# Fitting a minibinder to a Deinococcus DsbD-type domain

A tryptophan sits in a loop near the end of the target's chain, offering a binder its broad aromatic ring. The rest of the site mixes strands and loops bearing arginines, cysteines and small nonpolar residues. The target is a Deinococcus protein containing the N-terminal domain of the thiol:disulfide interchange protein DsbD.

Target sequence: MRPLPLLLAPLLLSAGVAGATPLTVEVRFDLHGVLVNRAAPSALTLHGPGRAPLPVRLSGPASVTHPESFGLLLPVRVTLPAAPAGELRLRGPLFVCGLRERVCRRVDLNLPVPVTAGAARVTVTDADLAPRRSLWPGR

Starting 64-residue binder: MNEEEKKDFELYITYKEKDGKFKFLGIDLDNVSLKEVKEIVDEIDKILKKNGMELRSFFPHIKD

The two are predicted to dock like this:
Amino acid sequence: MRPLPLLLAPLLLSAGVAGATPLTVEVRFDLHGVLVNRAAPSALTLHGPGRAPLPVRLSGPASVTHPESFGLLLPVRVTLPAAPAGELRLRGPLFVCGLRERVCRRVDLNLPVPVTAGAARVTVTDADLAPRRSLWPGR
Amino acid sequence: MNEEEKKDFELYITYKEKDGKFKFLGIDLDNVSLKEVKEIVDEIDKILKKNGMELRSFFPHIKD
């Protein structure tokens, strides 16, 4: 008799973490005051202990008024084989402009992604993309 | 903060080509002031316009 499904055993061994259940990570964007540029090299990744960074691909329709930017960033779902043993983080550069600005900024995100009950969600907001240092000071 | 202080920058620009497509260019500008970066952006804008293109946005970033 073949007593054990091999699929369950590899998941437990490969994870090295408390949960053996696959984790779906959802990255959402709730942006009202800024646009992410689609021509510049914005690149987000998920980082967790004991794993290679996993890319989060940005997608969505272009803005009608600012076609070099996304008008709407669609949610991104990424599946991990198991919940990480430590903190999951969303990292990387986004190139963002205010709605009426040509002077734009690179924002290096480093957001915690909380894991609750087998799910993980993070929403990137205008506040997360606010300038930390002004290169084009207005005073 | 000090526009005269020399720093190393990555300057990214996005622009619209004659064919209507959006393009990206990254430029390393080492040992320059923010004032010089602003002047460089102004010259890039003039060159693009003269060649039937359009500067859309620029992203000055100080390298660590």
């Amino acid at each position: 008799m073949r007593p054990l499904p091999l699929l369950l055993a590899p998941l437990l061994l490969s994870a090295g973490v408390a949960g053996a259940t696959p984790l779906t990570v959802e990255v959402r964007f709730d942006l009202h005051g800024v646009l992410v540029n689609r021509a510049a090299p914005s690149a987000l990744t998920l980082h967790g202990p004991g794993r290679a960074p996993l890319p989060v691909r940005l997608s969505g329709p272009a803005s009608v008024t600012h076609p070099e930017s996304f008008g709407l960033l669609l949610p991104v779902r990424v599946t991990l084989p198991a919940a990480p043993a430590g903190e999951l983080r969303l990292r990387g550069p986004l190139f963002v402009c205010g709605l009426r600005e040509r002077v734009c900024r690179r924002v290096d995100l480093n957001l915690p992604v909380p894991v609750t009950a087998g799910a993980a969600r993070v929403t990137v907001t205008d506040a997360d993309l606010a300038p930390r240092r002004s290169l084009w000071p207005g005073r | 903060m000090n526009e005269e202080e020399k720093k190393d920058f990555e300057l990214y620009i996005t622009y619209k080509e004659k064919d209507g497509k959006f393009k990206f260019l990254g430029i390393d500008l080492d040992n320059v002031s923010l004032k010089e970066v602003k002047e460089i952006v102004d010259e890039i804008d003039k060159i693009l316009k003269k060649n039937g293109m359009e500067l859309r946005s620029f992203f000055p970033h100080i390298k660590d």

All structures and binding effects here are computed, and none has been tested by experiment. Each round makes replacements in the template, the best design so far, and is judged against it. Replacements always refer to the binder.

## Round 1: F24A + P60A

Binder F24, in strand 2, rests on target A40 and P41, while P60, in strand 3, meets target L135 and W136. What happens when both become alanine?

Prediction: Affinity falls sharply. The model finds no reliable placement for the binder, so new contacts cannot be read. Lost nonpolar surface is a likely cause, though either replacement could be responsible.

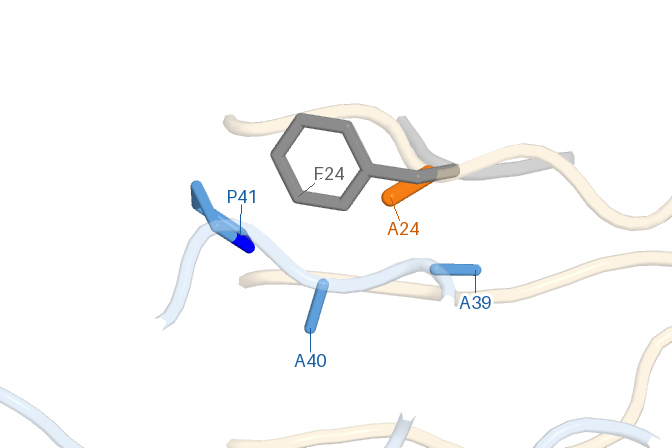
F24A beside target A39, A40 and P41, with the old side chain gray, the new one orange and target residues blue. Each close-up shows one of several predicted models, with close polar atoms joined by dashes; some don't hold up in repeat predictions, and the text doesn't count them.

## Round 2: P60L

Can leucine take over from binder P60 against target L135 and W136?

Prediction: The replacement is expected to hurt, and the docking becomes uncertain. Leucine is also nonpolar, so proline's compact shape or its restraint on the backbone probably matters.

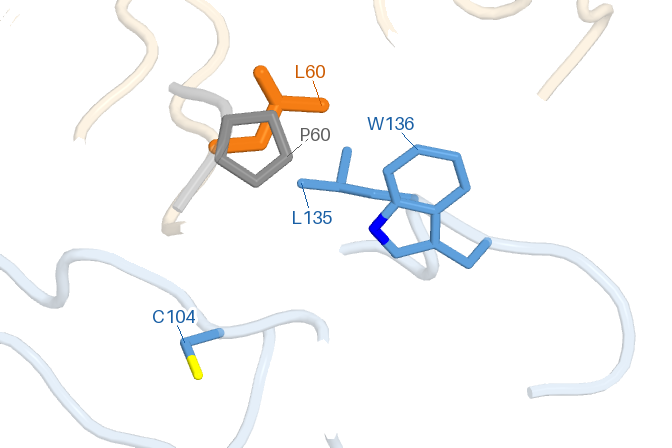
P60L with target C104, L135 and W136.

## Round 3: L34A + R56V + F58L + P60L

Binder L34, in helix 1, touches target W136. In strand 3, R56 forms a salt bridge with target E68, F58 lies against target R102, V103 and W136, and P60 meets target L135 and W136. How do four aliphatic replacements fare?

Prediction: Affinity falls, with no dependable binding arrangement. P60L is unfavorable alone, so the other three cannot be judged.

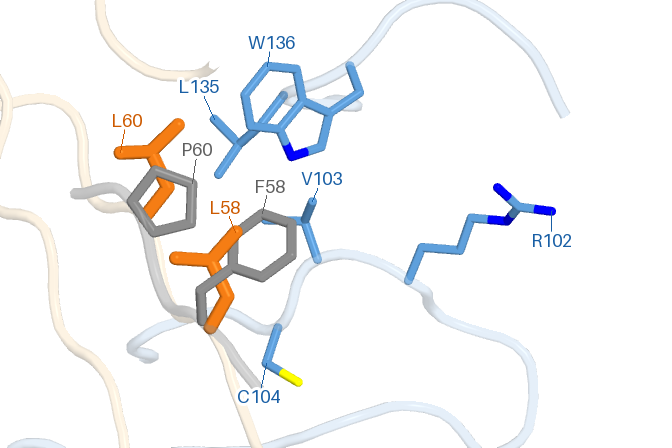
F58L and P60L with target R102, V103, C104, L135 and W136.

## Round 4: K38L + R56K + P60A + I62V

Binder K38 leans on target W136 from the helix, R56 pairs with target E68, and P60 and I62 both reach target L135. What follows from changing them together?

Prediction: The set is expected to hurt badly, leaving the binder's position unresolved. Lysine preserves the charge at 56, but several contacts with the target's tail are altered at once, which may explain the loss.

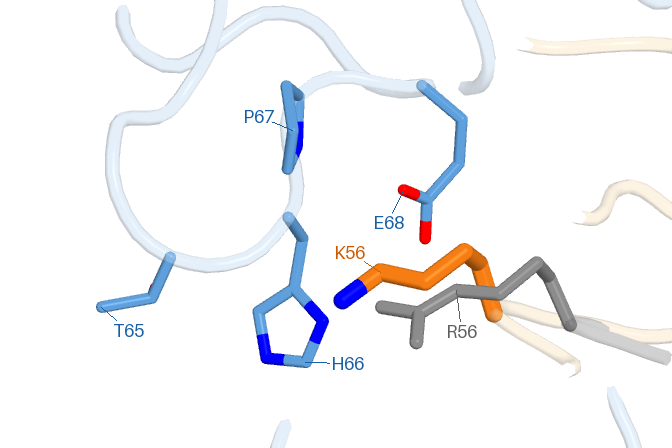
R56K near target T65, H66, P67 and E68.

## Round 5: E3S + F24A + L34A + F59Q

Binder loop residue E3 grazes target P137, F24 covers target A40 and P41, and L34 meets target W136. F59 nestles among target N37, A40, F95, C97, C104 and R105. Will smaller or more polar residues serve?

Prediction: Affinity drops steeply, and no trustworthy complex emerges. Removing two rings and a leucine plausibly strips away too much hydrophobic contact.

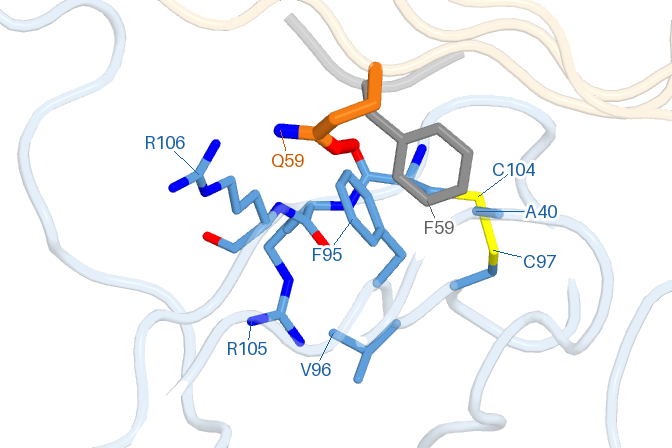
F59Q among target A40, F95, V96, C97, C104, R105 and R106.

## Round 6: E10N + T14R

In binder strand 1, E10 makes a salt bridge with target R106, and T14 sits against target A40. What do asparagine and arginine do here?

Prediction: They are expected to hurt severely. The binder lacks a settled position. Asparagine cannot keep the charge pair and arginine may crowd the target's loop, but their effects are not separated.

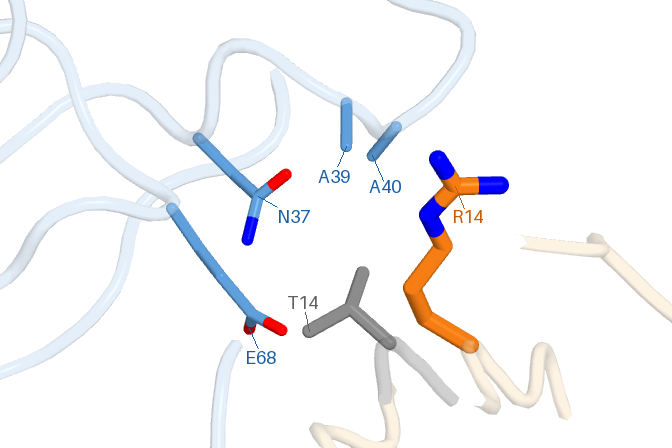
T14R with target N37, A39, A40 and E68.

## Round 7: R56H + F59H

Binder R56 pairs with target E68, and F59 fills the space by target F95, C97 and C104. Can histidine stand in for both?

Prediction: Affinity falls a long way, and the placement is doubtful. Histidine is shorter than arginine, usually uncharged, and more polar than phenylalanine, so it may suit neither position.

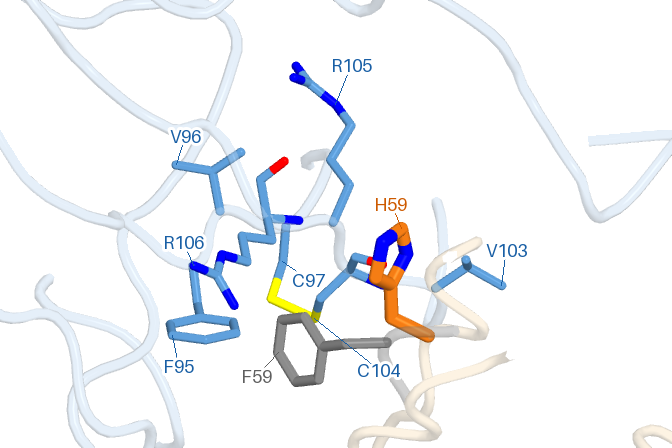
F59H with target F95, V96, C97, V103, C104, R105 and R106.

## Round 8: E10Q + F22E

Binder E10 bridges to target R106, while F22, in strand 2, lies over target P67 and E68. What if the first loses a negative charge and the second gains one?

Prediction: The pair is expected to hurt greatly, with no clear docking. A lost salt bridge, or a new acid beside target E68, could account for it.

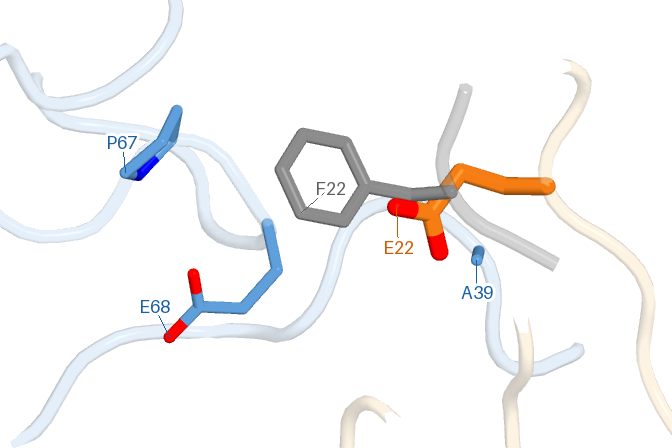
F22E near target A39, P67 and E68.

## Round 9: F22P + F59D

Binder F22 covers target P67 and E68, and F59 contacts target F95 and its neighbors. How do proline and aspartate compare?

Prediction: Affinity plunges, and the model cannot seat the binder with certainty. Proline can disrupt a strand, and burying aspartate among nonpolar groups is costly. Either may contribute.

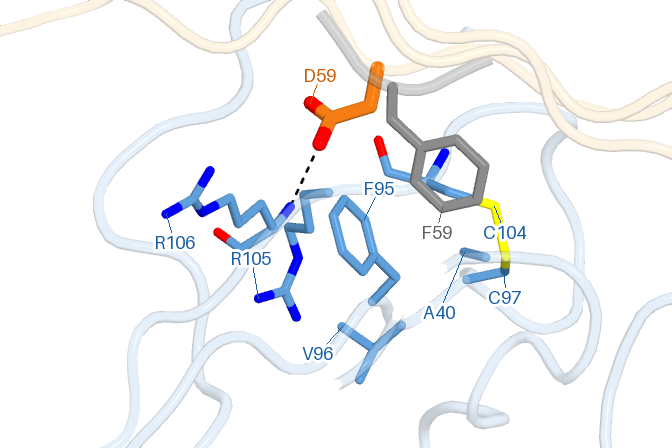
F59D among target A40, F95, V96, C97, C104, R105 and R106.

## Round 10: D45R

From the helix, binder D45 forms a salt bridge with target R102. What does reversing its charge do?

Prediction: Reversal is expected to hurt, and the complex becomes ill-defined. Attraction to target R102 has presumably turned into repulsion.

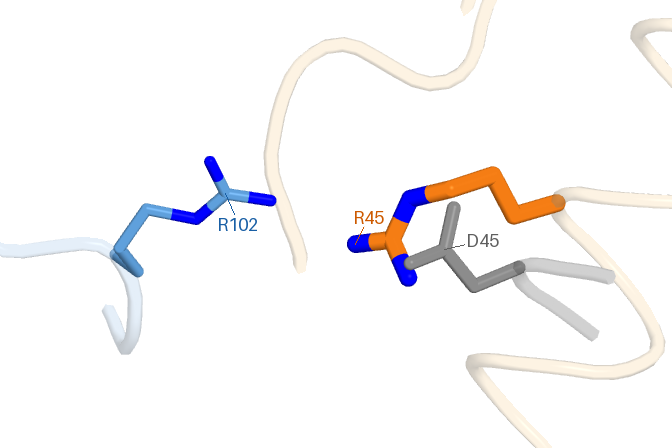
D45R with target R102.

## Round 11: F22M + K23S + L34V + D45E

Binder F22 touches target P67 and E68, K23 skims target A39, L34 meets target W136, and D45 pairs with target R102. What is the combined effect?

Prediction: Affinity is about unchanged, so the starting design remains the template. M22, S23 and E45 keep their predecessors' contacts, while V34 has no consistent partner. Binder S57 gains a hydrogen bond to target N37, and P60 shifts from target L135 to V103. Similar chemistry seems tolerated at 22 and 45, although gains and losses could cancel.

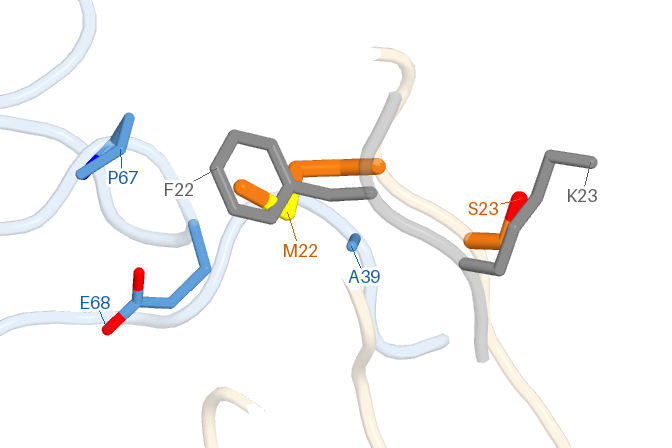
F22M and K23S with target A39, P67 and E68.

## Round 12: L34F + F58Y

Binder L34 and F58 both touch target W136. F58 also rests on target R102 and V103, and its backbone hydrogen-bonds to target R102 and C104. Do larger side chains make a difference?

Prediction: Little changes overall, and the template stays. F34 still meets target W136. Y58 keeps the backbone bonds but rests only on target V103. Binder K38 loses target W136, and P60 again trades target L135 for V103. The extra bulk apparently rearranges contacts without net benefit.

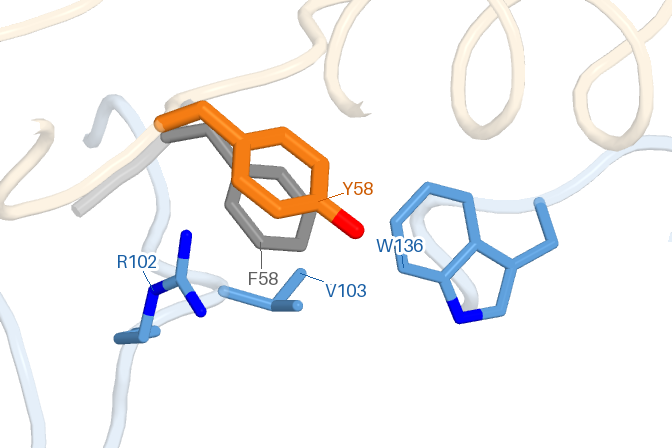
F58Y with target R102, V103 and W136.

## Round 13: S57V

Binder S57, in strand 3, only brushes target N37, C97, R102 and C104. What does valine do there?

Prediction: Affinity holds level, and the replacement is not kept. V57 fits against target C97, R102 and C104. Binder T14 gains contact with target N37 and E68, including a hydrogen bond to N37, while P60 loses target L135. The added contacts bring no evident advantage.

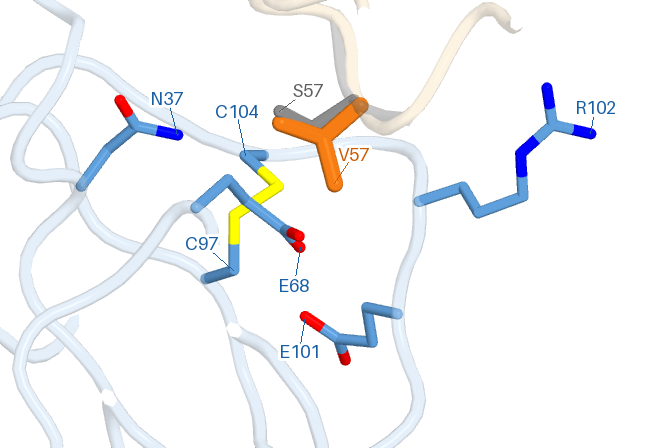
S57V with target N37, E68, C97, E101, R102 and C104.

## Round 14: F24Y + D45E

Binder F24 rests on target A40 and P41, and D45 pairs with target R102. What comes of adding a hydroxyl to one and lengthening the other?

Prediction: Affinity rises sharply, and this design becomes the template. Y24 retains the ring's contacts and also reaches target A39, while E45 keeps the salt bridge. Broader coverage of the loop or a better reach to the arginine may help. D45E also appeared in the neutral round 11, but neither replacement is tested alone.

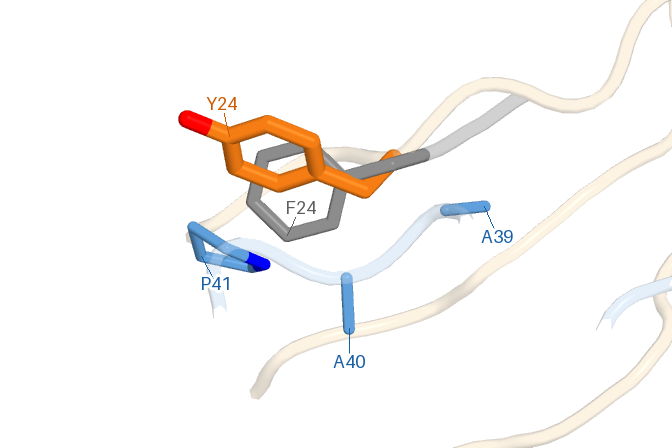
F24Y with target A39, A40 and P41.

## Round 15: T14V

In the new template, binder T14 touches target A39 and A40. What happens when its hydroxyl becomes a methyl group?

Prediction: Valine is expected to help and is carried forward. V14 keeps both contacts and adds target N37 and E68. It resembles threonine in shape, but is probably easier to bury against the alanines.

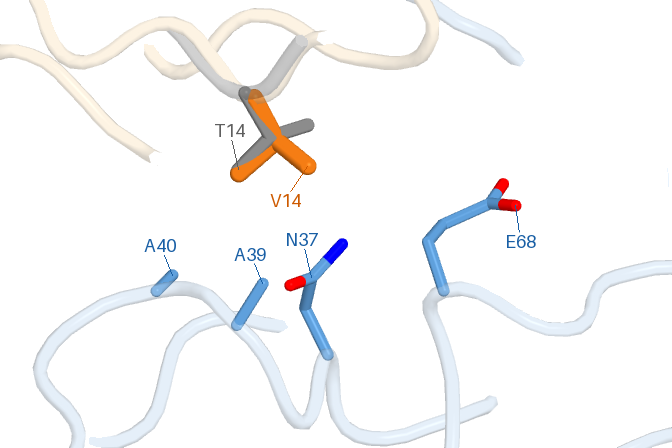
T14V with target N37, A39, A40 and E68.

## Round 16: K7R

Binder K7, in strand 1, has no lasting contact with the target. Does arginine alter anything?

Prediction: Affinity stays much the same, as does the template. R7 finds no regular partner either, consistent with a like-for-like charge swap outside the interface.

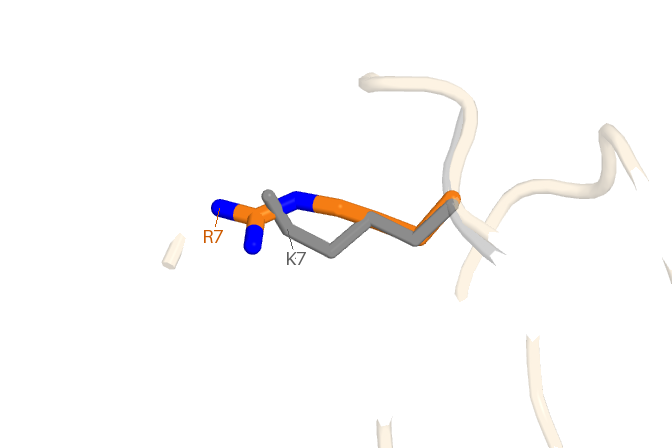
K7R, with no target residue near enough to draw.

## Round 17: K7R + E17L + K49E + F58I

Binder K7 and E17, in strand 1, and K49, in the helix, make no persistent target contact. F58 touches target R102, V103 and W136. How does this combination fare?

Prediction: Affinity rises, and all four replacements enter the template. R7, L17 and E49 remain outside the interface. I58 keeps the backbone bonds and the contacts with target R102 and V103, but gives up W136. Binder P60 gains target V103, and V14 loses target E68. Isoleucine's preference for strands might help, but the contacts do not explain the gain, and no one replacement can be credited.

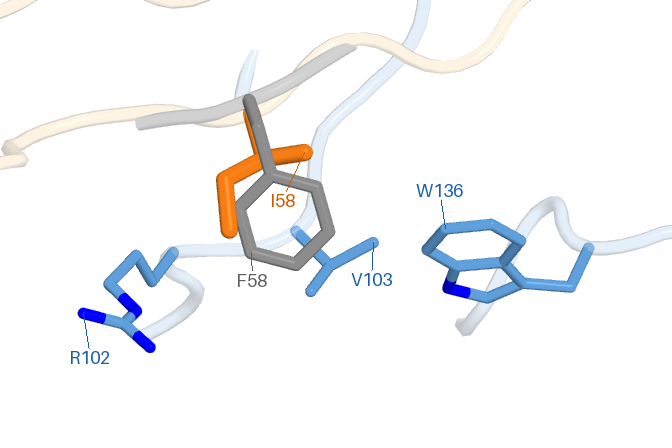
F58I with target R102, V103 and W136.

## Round 18: M1F + R7Q + Y24N + S57I

Binder M1 lightly touches target P137, and R7 has no stable partner. Y24 covers target A40 and P41, and S57 now hydrogen-bonds to target N37. What results from replacing all four?

Prediction: The set is expected to hurt and is dropped. F1 meets target L135, Q7 grazes target R133, and I57 contacts target E68, C97 and C104. N24 still touches target A40 and hydrogen-bonds to the backbone of A39, but leaves P41. Gone are binder S57's bond to target N37, Y12's hydrogen bond to target R106, and R56's packing against target E68. These losses may outweigh the new contacts.

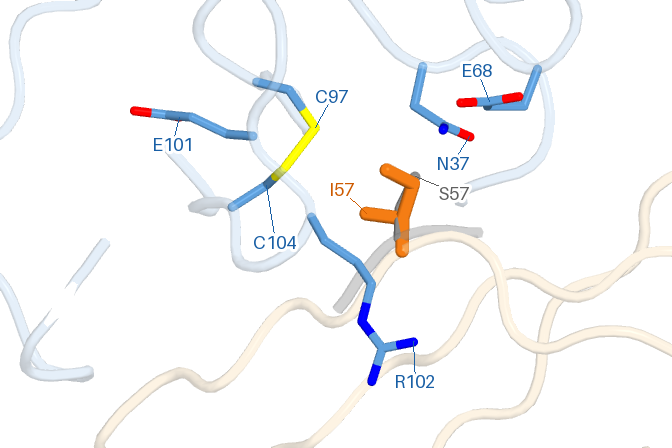
S57I with target N37, E68, C97, E101, R102 and C104.

## The resulting design

The best design comes from round 17 and carries K7R + T14V + E17L + F24Y + D45E + K49E + F58I. Its predicted affinity is far above that of the start, and its interface is modeled with confidence.

Final sequence: MNEEEKRDFELYIVYKLKDGKFKYLGIDLDNVSLKEVKEIVDEIEKILEKNGMELRSIFPHIKD

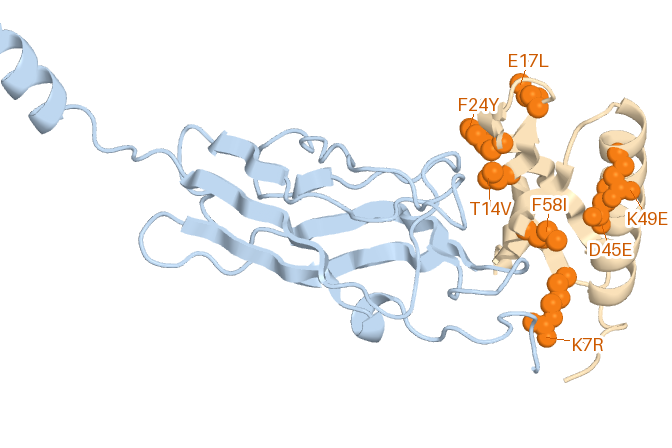
The final complex, with the target pale blue, the binder pale orange and side chains that differ from the start as orange spheres.

## What this target wants

The predictions favor a binder strand paired with the backbone of target R102 and C104. Binder position 58 supplies those hydrogen bonds with phenylalanine, tyrosine or isoleucine. Beside it, they favor F59 against target F95, C97 and C104, and P60 against target V103 and W136, which the binder's helix also covers through L34, V37 and K38.

Along the target's A39 to P41 loop, the models prefer valine at binder position 14 and an aromatic ring at 24, tyrosine in the best design. Binder Y12 meets target P41 and F95, while a sizable nonpolar side chain at 22 covers target P67.

Complementary charges complete the modeled interface: binder E10 with target R106, E45 with target R102, and R56 with target E68.

The clearest things to avoid are arginine at binder position 45 and leucine at 60, each predicted to weaken binding alone. Designs that put polar residues at 59, remove the ring at 24, place glutamate or proline at 22, or replace E10 or R56 also have lower predicted affinity, though that evidence comes only from combined replacements.